The target is a DUF1735 domain-containing protein from Xanthomonadaceae, possibly one domain of it: MFLDAKNEFSTAQTIATANSTNVIDLTPLKAAARDVGVGQPVYLVLTTPTAMAGSSPTLTVALQTDDNAAFSSAATLFTSAALTPADFAKGPIVIPLPSGAEKYLRLSYTAGGTVSAGTVTAGLSLDAQRWKAYPRNYVA

The starting design is a 67-residue minibinder: DNEIWFFRLGNHYSAVAEFEDKNGRPVYVYAISSEPLSREKMEEMRRQILEIGRAPGLILRPMKHFQ

Backbone model:
Amino acid sequence: MFLDAKNEFSTAQTIATANSTNVIDLTPLKAAARDVGVGQPVYLVLTTPTAMAGSSPTLTVALQTDDNAAFSSAATLFTSAALTPADFAKGPIVIPLPSGAEKYLRLSYTAGGTVSAGTVTAGLSLDAQRWKAYPRNYVA
Amino acid sequence: DNEIWFFRLGNHYSAVAEFEDKNGRPVYVYAISSEPLSREKMEEMRRQILEIGRAPGLILRPMKHFQ
């Protein structure tokens, strides 16, 4: 199953401006005629096993896709705003995957401020948690 | 205003908007909050998303088809 520990982009990767150490190859799933995210939500799950430290440290995460494993013509499916240590301290950050994934996926990280410590673990998960939409004017 | 959708997933509150890249391909921009949404927090998250959407190579998806 592509949504277990073997489908991780990063395992305690040092936070810096860099791509994820791993690329996830969707070819086996696409060859089985199973579209990623269709009928079963797929989530990106982010944790920081070592919390970020430094001067105003942040992590921005972009999900990229390409049919070429070298990512020579990469397209961005989504990007986050700058994520803070406080955001990660509340628990795993979960982002639903949009449609449009090609053969390969990777993450592109951008470190903001000064990051003197911190690691990121990132991977795909099925149904990590049910999500609840708010009405446009709702405030919880 | 229709460009930004707010939701809760896990222990976070999220906002998302759809933009287009220079090739017309959709790109989604997420802002994440560890705090409950208030009017002020929602406006902050909106500003964060729109600032990212001004980056070169991104185009905010127009809502003119509803005007």

The binder meets the target mainly through three strands. Strand 3 pairs with target L77, T79 and A81, strand 2 reaches target D87, K90 and I93, and strand 1 touches target V94 and P96 and pairs with target K132 and Y134. All structures and binding outcomes here come from computation, and none has been measured. Each round makes substitutions in the binder and is compared with the baseline, the best design so far.

## Round 1: F6Y+Y28R

F6 makes a backbone hydrogen bond with target Y134. Y28 pairs with target L77 and T79 and rests against target F78 and P98. The result is a predicted gain, and both substitutions enter the baseline. R28 keeps the pairing and the P98 contact, while Y6 only grazes target N137 and Y138. Binder R25 loses a hydrogen bond to target G100. These contacts do not explain the gain.

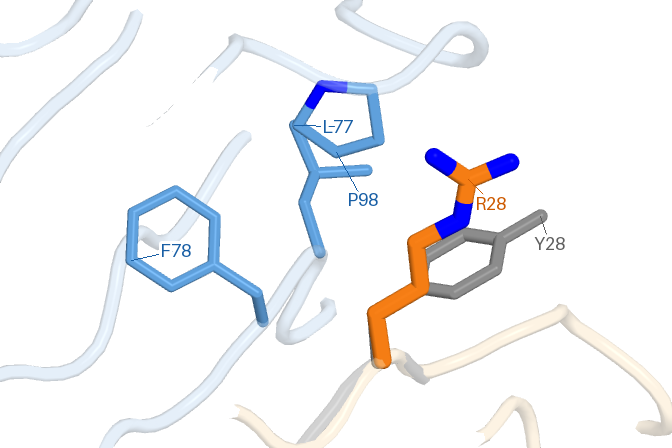
Y28R beside target L77, F78 and P98, with the old side chain gray, the new one orange and target residues blue. Each close-up shows one of several predicted models, with close polar atoms joined by dashes; the text counts only contacts that most of the models share.

## Round 2: E3Y+S34A

E3 has no lasting contact with the target, and loop residue S34 lies against target K90. This pair brings a predicted gain and is carried forward. A34 stays against K90 and adds a backbone hydrogen bond to target D87, while Y3 remains unengaged. The small methyl group may let the loop settle closer, though neither substitution is tested alone.

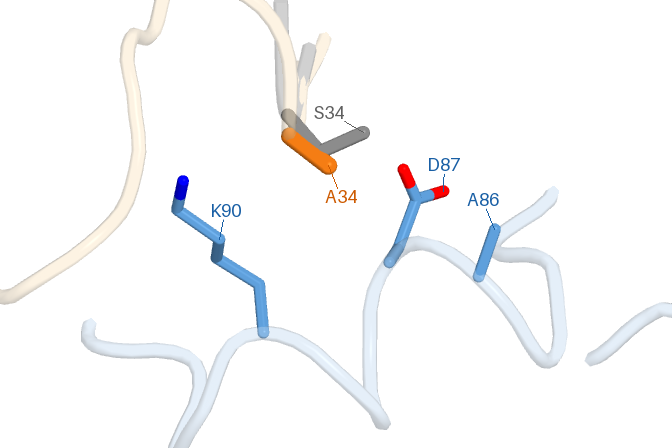
S34A with target A86, D87 and K90.

## Round 3: R28T+R39F

R28 pairs with the target strand and touches target P98, whereas R39, in the helix, makes no contact. A large predicted loss follows. T28 preserves the pairing but trades P98 for target F78, and F39 touches nothing. The binder shifts, and its F7 leaves target P96. Threonine may be too short to reach P98, although F39 could also contribute.

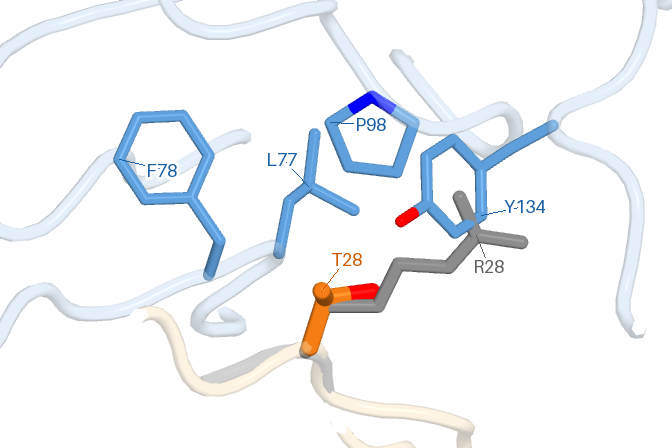
R28T with target L77, F78, P98 and Y134.

## Round 4: A34Y+M42I

A34 sits against target K90 and bonds to target D87, and helix residue M42 skims target P135. The variant shows a predicted loss. Y34 gains hydrogen bonds to the backbone of target G91 and P92, and I42 grazes target A140. However, the binder moves, and both position 34 and binder H12 give up their bonds to D87. The bulky ring probably displaces H12, so its new bonds come at a cost.

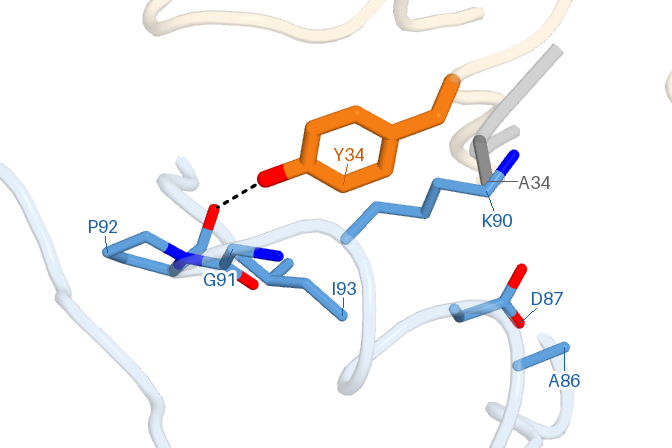
A34Y with target D87, K90, G91 and P92.

## Round 5: R39E+R46V

Neither of these helix arginines holds a contact with the target. Predicted binding is essentially unchanged, so the baseline stands. E39 and V46 are also unengaged, which probably explains why even a charge reversal is tolerated. Binder I4 and W5 pick up contacts along target Y134 to R136 without evident benefit.

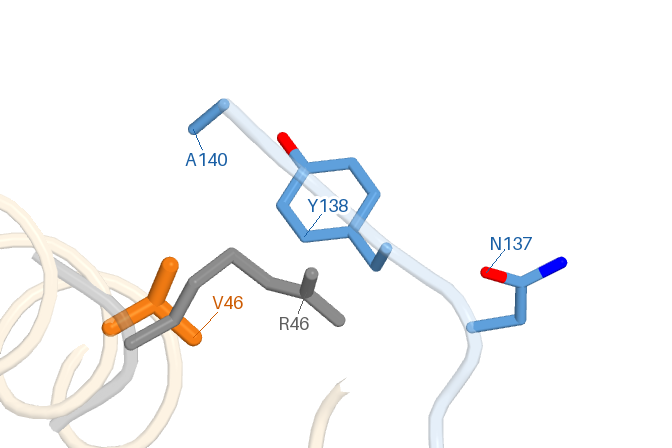
R46V with target N137, Y138 and A140.

## Round 6: Y6F+R28W

In this comparison Y6 bonds to and lies against target Y134, while R28 touches target P98. The outcome is a predicted loss. F6 keeps only the backbone bond. W28 retains the strand pairing and P98, but binder V27 loses target T76. The rigid indole may fit this strand edge less easily than flexible arginine, though Y6F may share the cost.

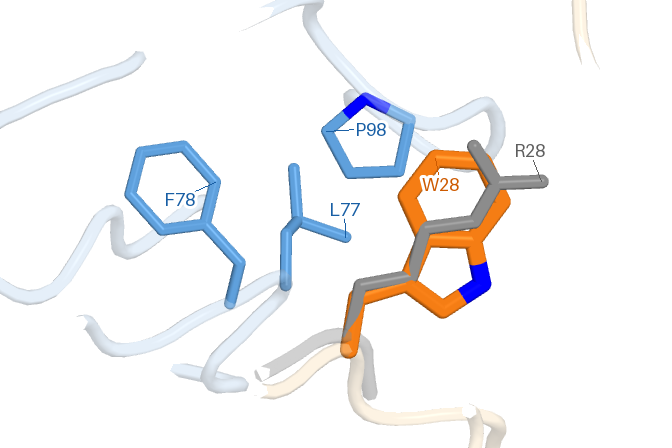
R28W with target L77, F78 and P98.

## Round 7: Y6F+I52V

Y6 again starts against target Y134, and helix residue I52 touches target A81. There is no appreciable predicted change, and neither substitution is kept. F6 moves to target V139, and the shorter V52 still reaches A81. The hydroxyl at position 6 seems dispensable, which points toward R28W as the likelier problem in round 6.

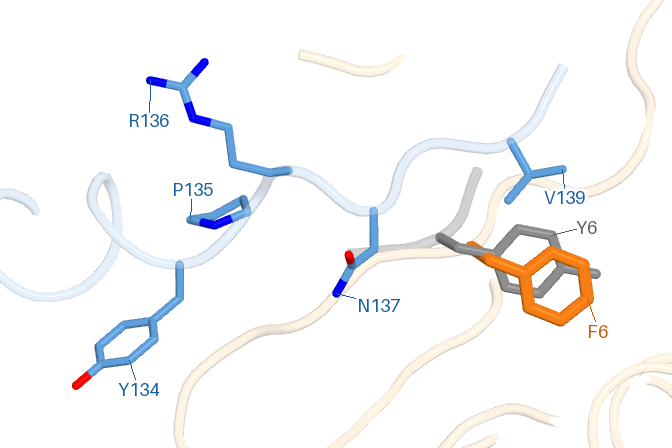
Y6F with target Y134, R136 and V139.

## Round 8: L9Q+R25H

L9 nestles among target Y43, V94, P96 and W131. R25 touches target A75 and forms a salt bridge with target E102. Together the substitutions give a predicted loss. Q9 retains only Y43 and V94, and H25 disengages. Both are plausible causes: a polar amide suits a hydrophobic patch poorly, and histidine lacks arginine's reach and dependable charge.

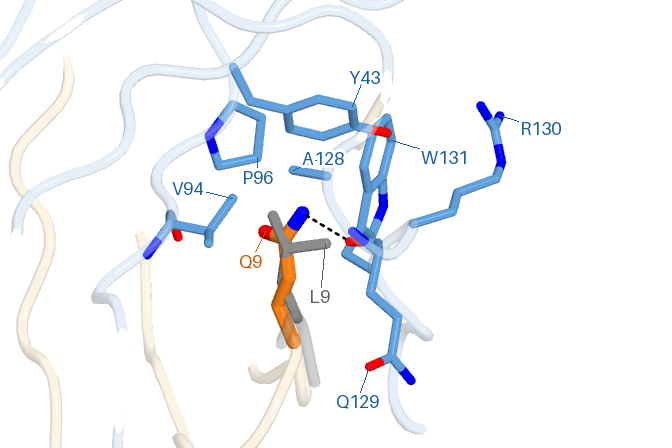
L9Q with target Y43, V94, P96 and W131.

## Round 9: D1K+N2Q

D1 is free of the target, while N2 touches and hydrogen-bonds to target R136. Predicted binding stays level, and the baseline is retained. K1 is also free, and Q2 keeps the contact without the bond. A hydrogen bond at a mobile chain end is probably worth little, since water can replace it.

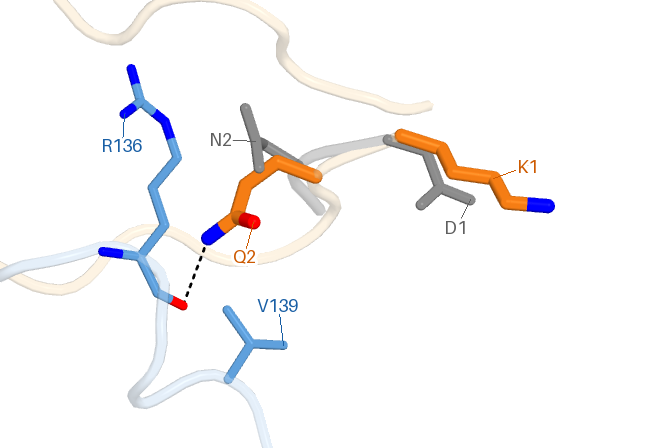
D1K and N2Q with target R136 and V139.

## Round 10: L9M+Y30E

L9 occupies the patch around target V94 and P96. Y30 lies against target F78, I95 and P96, pairs with target T79 and A81, and hydrogen-bonds to the P96 backbone. The predicted loss is large. No reliable binding arrangement emerges, so new contacts cannot be assigned. Placing a charged carboxylate among hydrophobic residues is the likelier cause, although L9M is not tested separately.

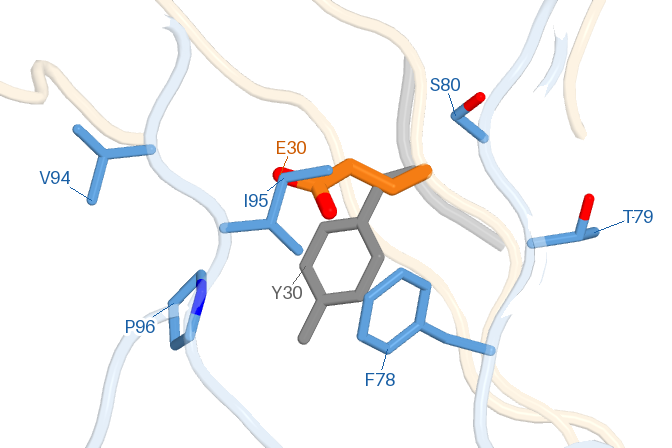
Y30E, overlaid on the baseline's pose, with target F78, I95 and P96.

## Round 11: A31I+R39M

A31, in strand 3, only brushes target A81, and R39 makes no contact. This variant registers a predicted loss. I31 gets no better hold on A81, M39 reaches target V139, and binder V27 loses target T76. The branched isoleucine might disturb the binder's own packing, but the contacts leave the cause open.

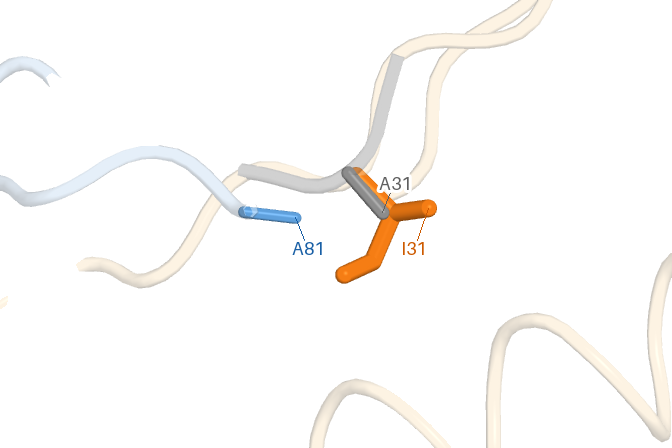
A31I beside target A81.

## Round 12: S14Y+P56K

Neither S14 in strand 2 nor P56 in the helix engages the target. The pair yields a predicted gain and joins the baseline. Y14 lies against target V94 and hydrogen-bonds to its backbone, while K56 grazes target T79. Tyrosine may bridge a gap that serine cannot, and replacing proline may steady the helix. Their contributions cannot be separated.

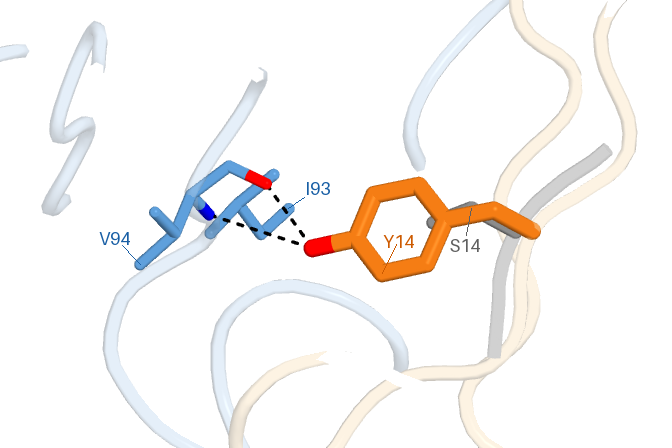
S14Y with target I93 and V94.

## Round 13: I32V+Q67R

In the current baseline I32 touches target L83, I93 and I95, and terminal Q67 skims target R136. The prediction hardly moves, and the baseline stays. V32 keeps only L83, and R67 makes no contact. Binder H12 gains a bond to the backbone of target P92, while binder N11 stops resting against target K90. A slightly smaller hydrophobic residue appears tolerable at position 32.

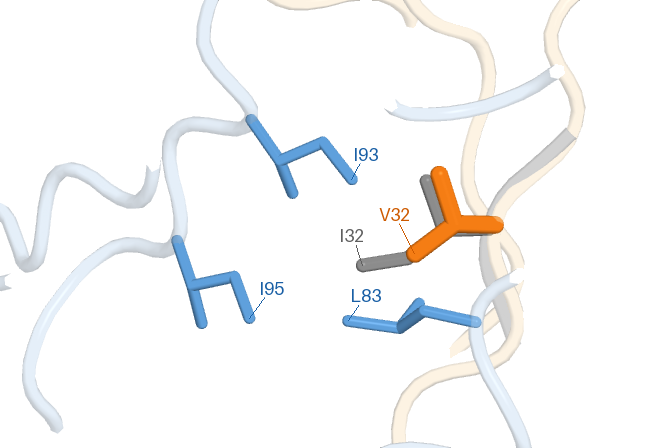
I32V with target L83, I93 and I95.

## Round 14: W5D+Y30M

W5 lies against target R136, and Y30 covers target F78, I95 and P96. A predicted loss results. D5 still touches R136. M30 keeps the strand pairing, F78 and I95, but loses both the contact and the hydrogen bond with P96, and binder F7 also leaves P96. Methionine probably replaces only part of tyrosine's hydrophobic surface and lacks its hydroxyl, though W5D may matter too.

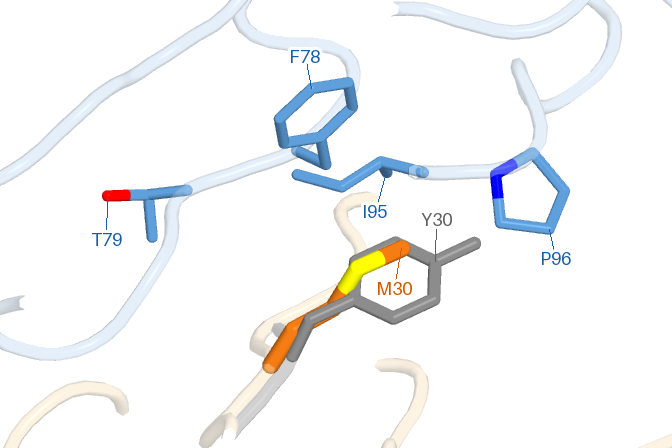
Y30M with target F78, I95 and P96.

## Round 15: Y6F+H12Q

Y6 has no persistent contact in this baseline. H12 bonds to the backbone of target D87 and fits against target K90, G91 and I93. The change produces a predicted loss. F6 stays unengaged. Q12 bonds to the D87 and G91 backbones but loses the ring's packing, while binder I32 loses I93 and binder A34 its D87 bond. Since Y6F seemed tolerated in round 7, the flat histidine ring is probably what is missed.

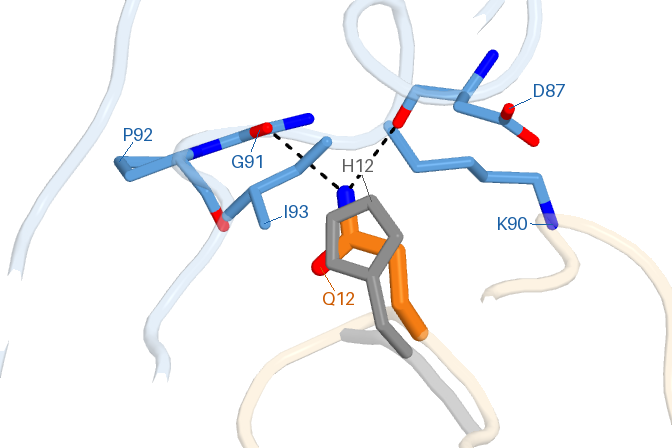
H12Q with target D87, K90, G91 and I93.

## Round 16: Y14N+V27L

Y14 touches and bonds to target V94, and V27 rests against target T76. Neither a gain nor a loss is predicted, and the baseline holds. N14 merely grazes V94, and L27 keeps T76. Binder W5, Y6 and H12 gain contacts that may compensate. The result cautions against crediting round 12 to Y14 alone.

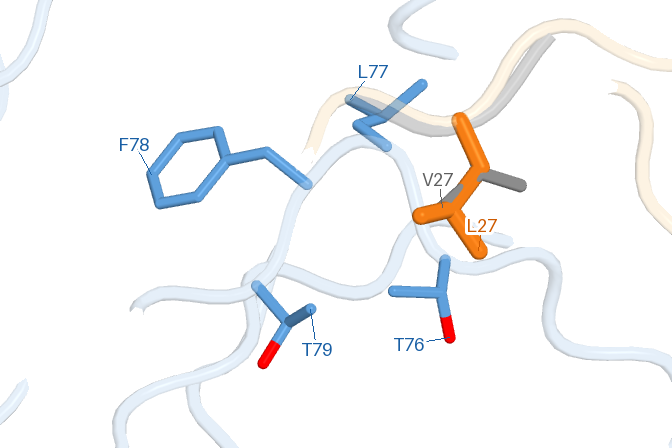
V27L with target T76, L77, F78 and T79.

## Round 17: F7I+V29P

F7 touches target P96, and V29 touches target T79 from the middle of strand 3. Here there is a large predicted loss, with no dependable placement of the binder. Proline lacks a backbone NH and restricts backbone shape, so it probably disrupts the strand that pairs with the target. Removing the F7 ring may add to the damage.

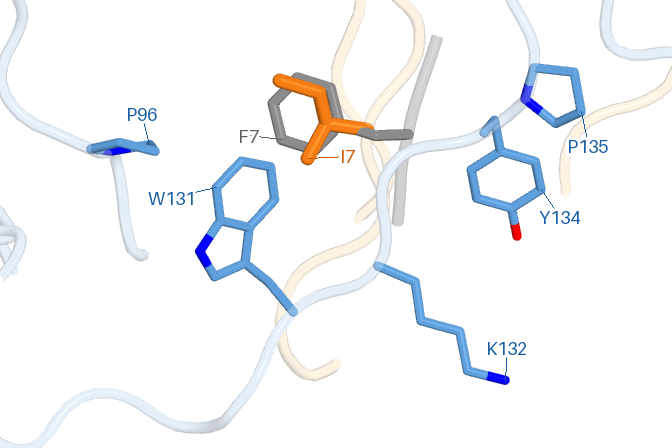
F7I with target P96, W131 and Y134.

## Round 18: R28F+S33F

R28 pairs with target L77 and T79 and touches target P98, while S33 brushes target D87. The pair incurs a large predicted loss. F28 keeps those contacts and adds target F78, but F33 is unengaged and binder A34 loses its bond to D87. Bulk at position 33 may distort the adjoining loop, although F28 could also be responsible.

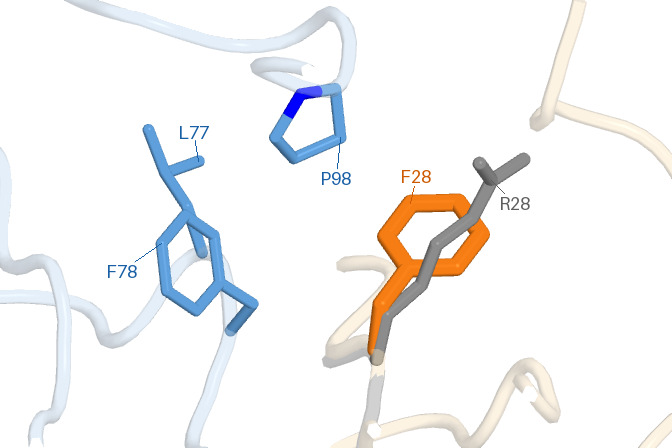
R28F with target L77, F78 and P98.

## What the target favors

The best design comes from round 12 and carries E3Y+F6Y+S14Y+Y28R+S34A+P56K. It shows a large predicted gain over the start and a confidently modelled interface.

Its sequence is: DNYIWYFRLGNHYYAVAEFEDKNGRPVRVYAISAEPLSREKMEEMRRQILEIGRAKGLILRPMKHFQ

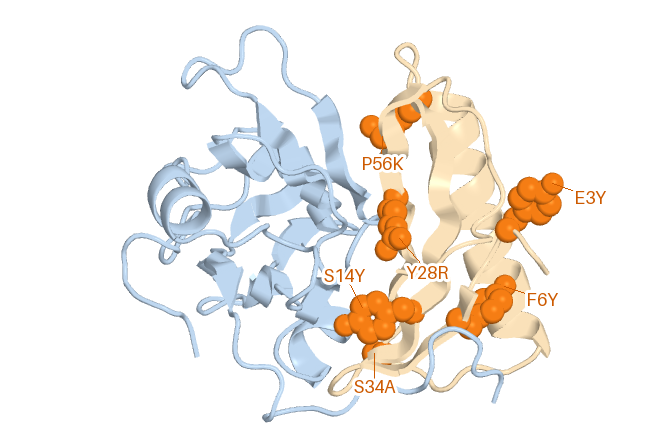
The final complex, with the target pale blue, the binder pale orange and side chains that differ from the start as orange spheres.

The predictions favor an intact binder strand, through positions 28 to 30, paired with target L77, T79 and A81. Hydrophobic side chains cover the neighboring surface: tyrosine at 30 for target F78, I95 and P96, leucine at 9 for target Y43, V94 and W131, phenylalanine at 7 for target P96, and isoleucine or valine at 32 for target L83. Arginine fares best at 28, although the contacts do not establish why.

Near target D87 and K90, the predictions favor histidine at 12 and a small residue such as alanine at 34. Tyrosine at 14 reaches target V94 but appears replaceable. Because substitutions come in pairs, all these preferences remain inferences. They argue against proline in the pairing strand, charged or amide side chains on the hydrophobic patch, and added bulk at 31, 33 or 34.